# Exploring a minibinder interface with VC_A0739

The target is UPF0213 protein VC_A0739.

Target sequence: MENLAELPSPWFVYLVRCANNALYCGITTDVSRRFAQHQKGRGAKALRGKGPLELVWSLPVADGKSAALKLEYRIKALSKSQKEALVAGMARIDQLEIIFQ

Starting minibinder: QSEEEEKIYRKQDAIRKLLKEQGKASPRLEKAYDAFVEAMKKGGNRELYAFYAFLFAREARKKLFQ

Folding the sequences together gives this model.
């Protein structure tokens, strides 16, 4: 029996590149708005004074905030080179996690 | 709109029509498709468009292998 369905709320995990070439990982419901907050110094404390900033990668997460938080944690645990592989389109998250296991 | 995005749109539209013809189109599938089309028409928010494209694909996969 089909019920009327509500779509899940959008969540995203993303990577921002700092001027010193470091990569910052965050989650949000609106990537453009959150990135603008970071650029204006109103976002994450870790990004203040680290400009110019560049949004370099994002991924939609359909299973709610908890799933987005779990993925954020996993991405933050990756090495710099693994994060760079995501940015370059040379790897997917599931491929990197398999390699580490 | 890129040429890649147009290919995705045509593929999803074809899959939606096929599932509807077979009586397999759910309300969630139709809502996801409508949200995807709406996001495409507005433009300017590629992340949101990608989100709804992903939702449609996930719902369609469930029905194609039912």
């Amino acid at each position: 029996m089909e019920n009327l369905a509500e779509l899940p709320s959008p969540w995203f995990v993303y990577l921002v590149r700092c001027a010193n070439n470091a990569l910052y990982c965050g989650i949000t419901t609106d990537v453009s708005r959150r990135f603008a907050q970071h650029q204006k110094g109103r976002g994450a404390k870790a990004l203040r004074g680290k400009g110019p900033l560049e949004l370099v990668w994002s991924l939609p997460v359909a299973d709610g905030k908890s799933a987005a938080l779990k993925l954020e944690y996993r991405i933050k645990a990756l090495s710099k080179s693994q994060k760079e592989a995501l940015v370059a389109g040379m790897a997917r998250i599931d491929q990197l996690e398999i390699i580490f296991q | 709109q890129s040429e890649e995005e147009e290919k995705i749109y045509r593929k999803q539209d074809a899959i939606r029509k096929l599932l509807k013809e077979q009586g397999k189109a759910s309300p969630r599938l139709e809502k996801a498709y409508d949200a995807f089309v709406e996001a495409m028409k507005k433009g300017g928010n590629r992340e949101l468009y990608a989100f709804y494209a992903f939702l449609f694909a996930r719902e369609a996969r469930k029905k194609l292998f039912q």

All structures and effects on binding here are computed rather than measured, so they may be mistaken.

## Helices 2 and 3 of the binder

The first variant makes the edits F54L/A57Q in the binder's helix 3. F54 rests against the target's A62, while A57 has no lasting target contact. The calculation favors the pair, and both edits carry forward. L54 reaches the target's P60 as well as A62, and A62 now meets the binder's L55 and R58 instead of F51. Leucine may fit this small nonpolar patch better than a rigid ring, though its effect cannot be separated from that of Q57, which stays off the target.

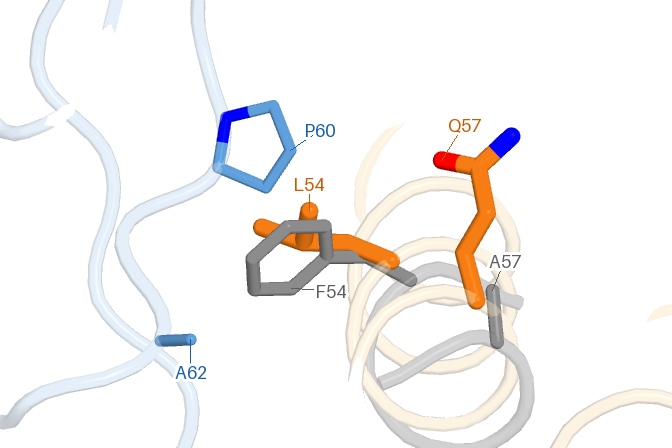
F54L/A57Q beside target P60 and A62, with old side chains gray, new ones orange and target residues blue. The close-ups each come from a single predicted structure, whose polar contacts are dashed; the discussion ignores those that don't recur across predictions.

Next comes K31Y/E47R/L55M. K31, in helix 2, touches target L7; E47 lies against target F12 and V31; and L55 meets target L7, P8 and A62. The variant is predicted to weaken binding greatly and is dropped. No reliable bound arrangement emerges, so the charge reversal at 47 is only one suspect.

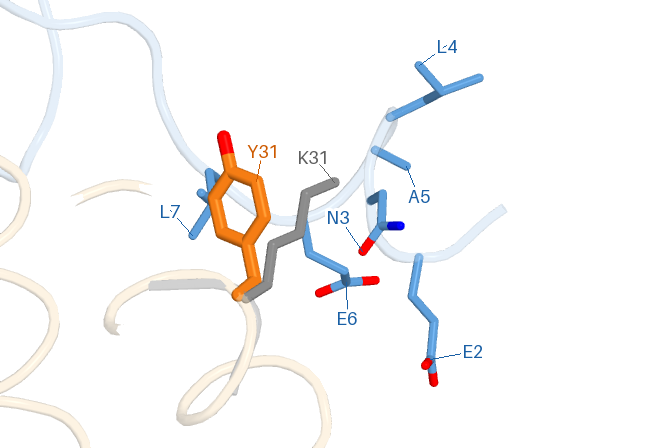
K31Y overlaid on the earlier pose, near target A5, E6 and L7.

In S2T/K31R/Y49V, only K31 starts with a target partner, L7. This set is predicted to strengthen binding and becomes the best design so far. R31 keeps the positive charge and the same partner, while T2 and V49 make no steady contact, leaving the gain unexplained.

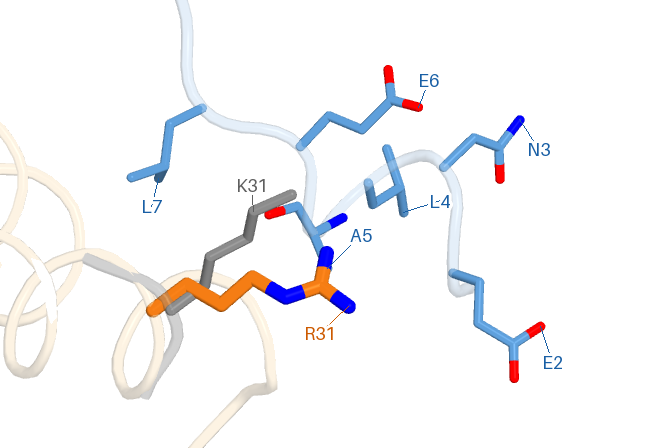
K31R beside target A5, E6 and L7.

R31A/F51I/L55P reaches the middle of the interface, where F51 spreads across target P8, S9, P10, F12, P60 and V61. R31 and L55 both touch target L7. The calculation strongly disfavors the variant and cannot place it with confidence. Proline probably disrupts helix 3, and the other edits remove side-chain surface that covered the target.

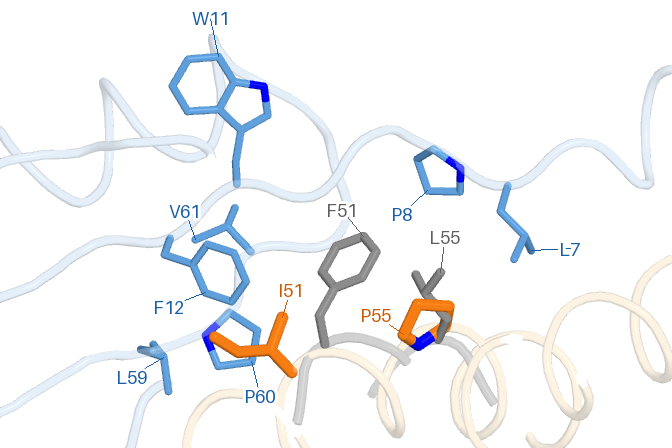
F51I/L55P overlaid on the earlier pose, near target L7, P8, F12 and P60.

R28Y/L54P/L55M replaces an arginine that hydrogen-bonds to the backbone of target E6, along with both leucines beside target A62. Binding is predicted to weaken sharply, and the binder's placement is uncertain. Proline is again a plausible cause, since it lacks the backbone NH that helps hold a helix together.

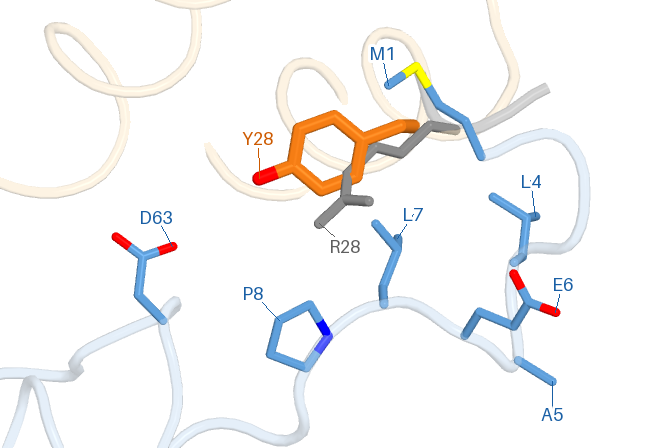
R28Y near target A5, E6, L7 and P8.

## Around the target's L7, F12 and V31

With E47L/Y52N/L54H, the edits fall on the residues facing target F12 and V31, target L7, and target P60 and A62, respectively. The combination is heavily disfavored by the calculation, which finds no convincing complex. Asparagine and histidine may be too polar for these nonpolar partners.

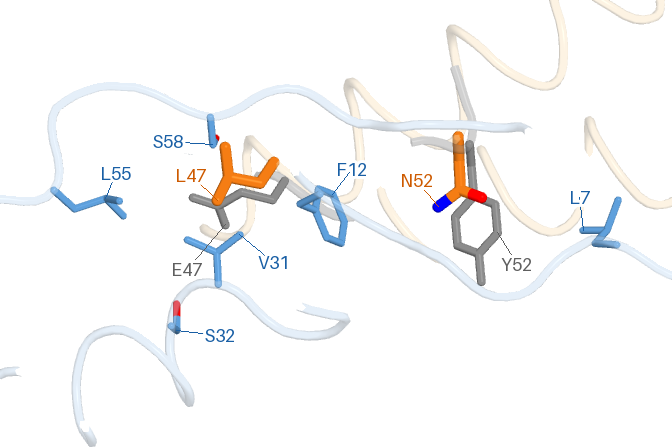
E47L/Y52N overlaid on the earlier pose, near target L7, F12 and V31.

R31Y/A32G/L54H changes R31, which leans on target L7, and A32, which only grazes it, together with L54 at target P60 and A62. A large weakening of binding is predicted, with no dependable contacts to inspect. Glycine may loosen helix 2, though Y31 and H54 have each appeared in a disfavored variant already.

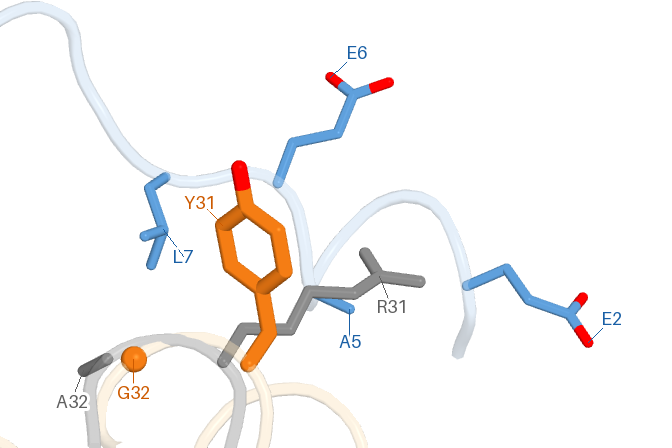
R31Y/A32G overlaid on the earlier pose, near target A5, E6 and L7.

F51I/R58A edits the central ring and an arginine that touches target A62 and forms a salt bridge with target D63. The calculation strongly disfavors this pair and leaves the binding mode unresolved. Isoleucine probably cannot span the surface that the ring covers, and alanine cannot pair with a charge. Either loss could be responsible.

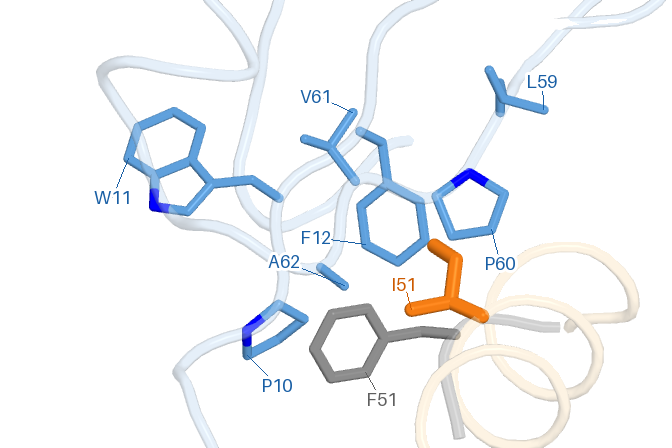
F51I overlaid on the earlier pose, near target P10, F12 and P60.

In E47A/Y52Q, the original glutamate sits against target F12 and V31, and the tyrosine against target L7. These edits are predicted to weaken binding severely, and no clear pose results. Both shrink the side chain, which may leave nonpolar target surface uncovered.

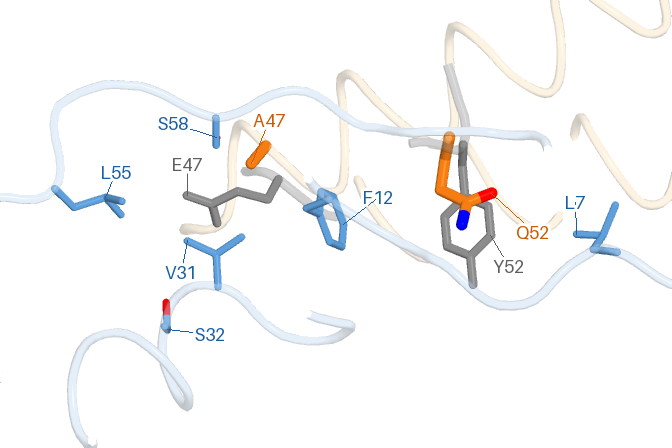
E47A/Y52Q overlaid on the earlier pose, near target L7, F12 and V31.

A35L/E47I enlarges an alanine that just brushes target L7 and replaces the glutamate at target F12 and V31. It too is strongly disfavored by the calculation, without a trustworthy complex. Added hydrophobicity is evidently not enough: leucine may crowd its neighbors, or branched isoleucine may fit poorly where glutamate lay. The best design so far is still the one that gained S2T/K31R/Y49V.

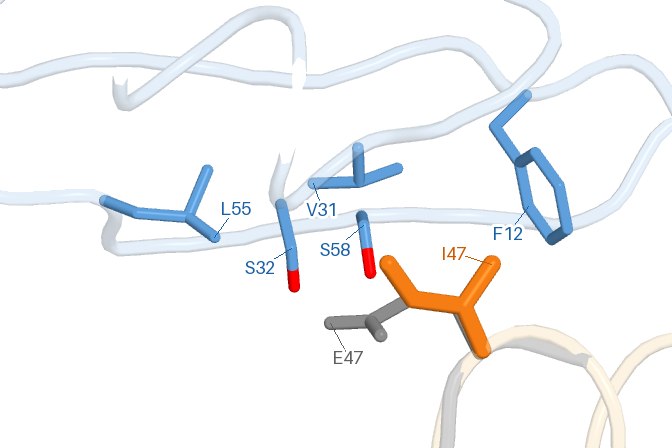
E47I overlaid on the earlier pose, near target F12, V31 and S32.

## Along the target's loops at P8 and P60

R28Y/L55V/R61K revisits R28, with its hydrogen bond to the backbone of target E6, and L55, which contacts target L7, P8 and A62. R61 has no steady partner. The calculation favors this variant, making it the best design so far.

Y28 now lies against target A5 and L7, V55 retains only target P8, and F51 picks up target A62. K61 stays off the interface. Aromatic packing may more than repay the lost hydrogen bond, although no edit is isolated. The earlier result with R28Y therefore probably reflects its companions, L54P/L55M.

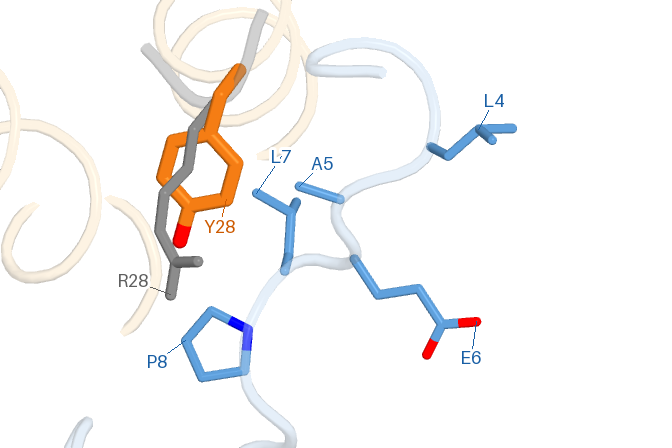
R28Y beside target A5, E6 and L7.

S26T/L48M/L54Y alters a loop serine with no stable target contact, L48 at target P10, and L54 at target P60 and A62. Predicted binding is essentially unchanged, so the edits are not kept. M48 adds target F12 and Y54 keeps both partners, but F51 loses target V61 and R58 loses target A62. The gains and losses may cancel.

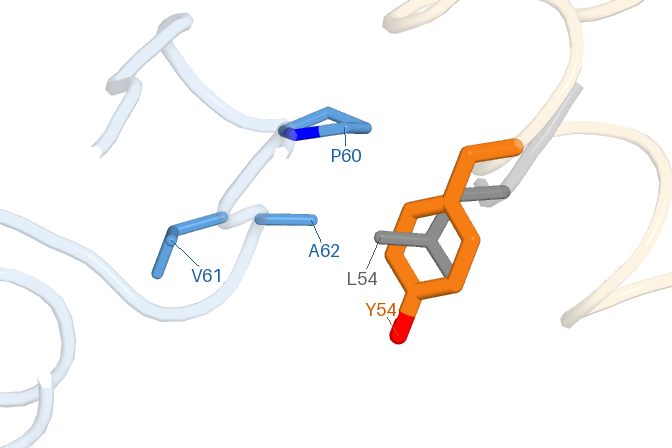
L54Y beside target P60, V61 and A62.

A39V/V55L/F65A restores leucine where V55 touches only target P8, and changes two residues without regular target contact. Binding is predicted to strengthen, and all three edits carry forward. L55 again spans target L7, P8 and A62, while Y28 gains target P8 and F51 gives up target A62. Leucine's longer reach and greater helix preference are a likely reason, though V39 and A65 could contribute from outside the interface.

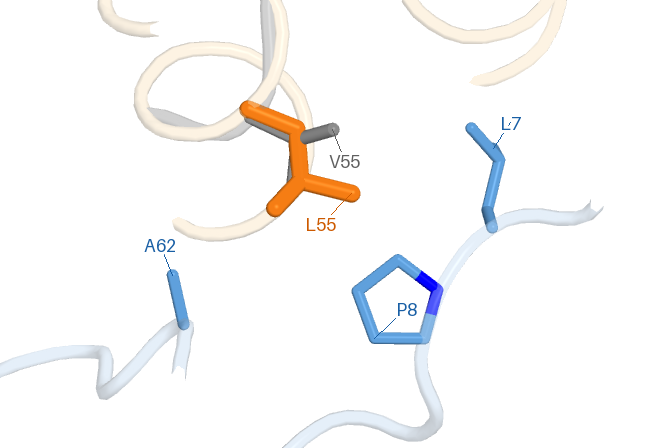
V55L beside target L7, P8 and A62.

## The binding face of helix 3

E47H/L54F/L55K runs along helix 3, from the contact with target F12 and V31 to the leucines covering target L7, P8, P60 and A62. The calculation heavily disfavors it and settles on no reliable pose. F54 was compatible with the starting complex, so suspicion falls more on losing E47 or placing a charged lysine among nonpolar residues.

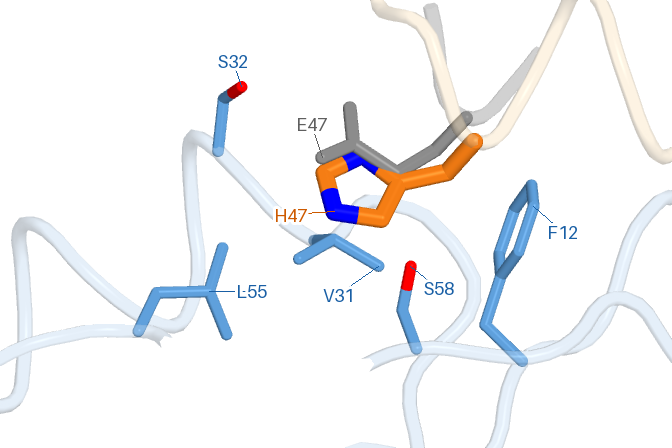
E47H overlaid on the earlier pose, near target F12, V31 and S32.

E47R/L48R swaps the neighbors that touch target F12 and V31, and target P10, for arginines. The pair is predicted to weaken binding by a wide margin. The new contacts are uncertain, but bulky, positively charged side chains are plausibly a poor match for this nonpolar patch.

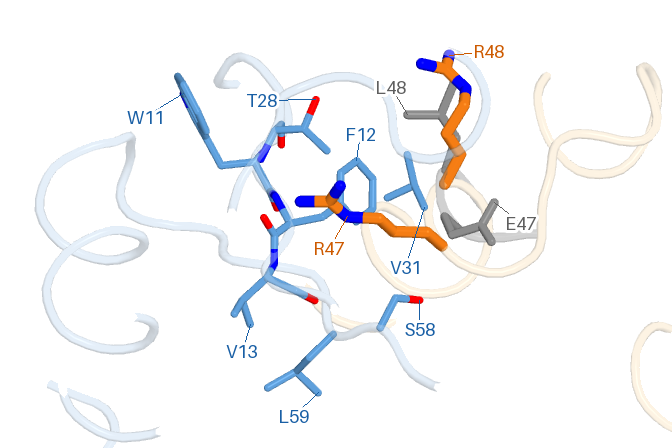
E47R/L48R overlaid on the earlier pose, near target W11, F12 and V31.

T2S/Y28R/F51Y reverts T2, which has no steady partner, and Y28, which rests on target L7 and P8. It also adds a hydroxyl to the central ring near target F12 and P60. The variant is disfavored by the calculation and set aside. R28 only skims target E6, L7 and P8. Y51 hydrogen-bonds to the backbone of target P8 and S9 and still touches P10, F12 and P60, but loses V61. The new bonds may not repay the cost of burying a hydroxyl, or the lost packing at 28 may dominate.

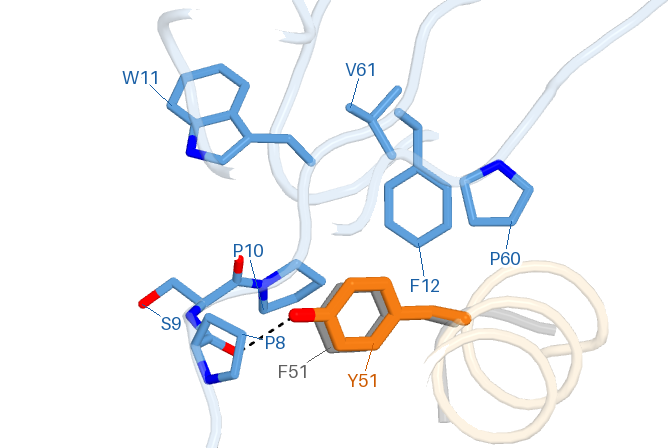
F51Y among target P8, S9, P10, F12 and P60.

## What this target wants from a binder

The best design overall is the one produced by A39V/V55L/F65A. It differs from the start by S2T/R28Y/K31R/A39V/Y49V/F54L/A57Q/R61K/F65A, has a confidently modelled interface, and is predicted to bind far more strongly.

Final sequence: QTEEEEKIYRKQDAIRKLLKEQGKASPYLERAYDAFVEVMKKGGNRELVAFYALLFQREAKKKLAQ

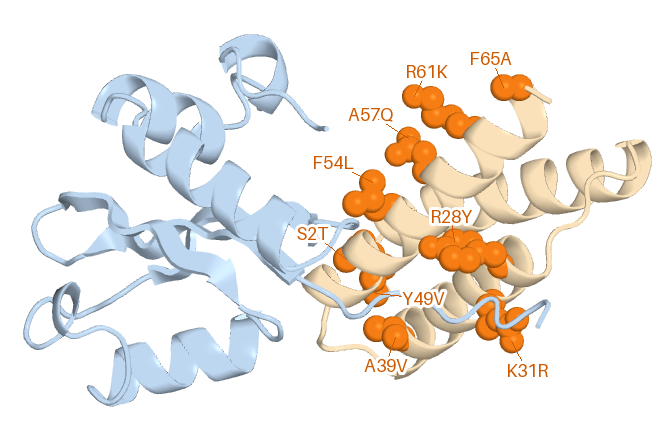
The final complex, with the target pale blue, the binder pale orange and side chains that differ from the start as orange spheres.

The predictions favor a largely nonpolar face on the binder's helix 3, centered on F51, whose ring spans the target's P8 to P10, F12, P60 and V61. Around it, L48 covers target P10, A50 meets target P60, L54 covers target P60 and A62, and L55 links target L7, P8 and A62. Methionine at 48, an aromatic ring such as tyrosine at 54, and valine at 55 appear tolerable.

The target's L7 is best surrounded by rings and long side chains, supplied by the binder's Y28, Y52 and R31, with R31 also hydrogen-bonding to the backbone of target A5. At the edges, the predictions favor keeping R58 paired with target D63, and E47 against target F12 and V31. Every variant replacing E47 is strongly disfavored, although each also carries other edits.

The changes to avoid, all judged in combination, are prolines in helix 3, positive charges at 48 or 55, small polar residues at 52, histidine at 54, tyrosine at 31, methionine at 55, and isoleucine or tyrosine in place of F51.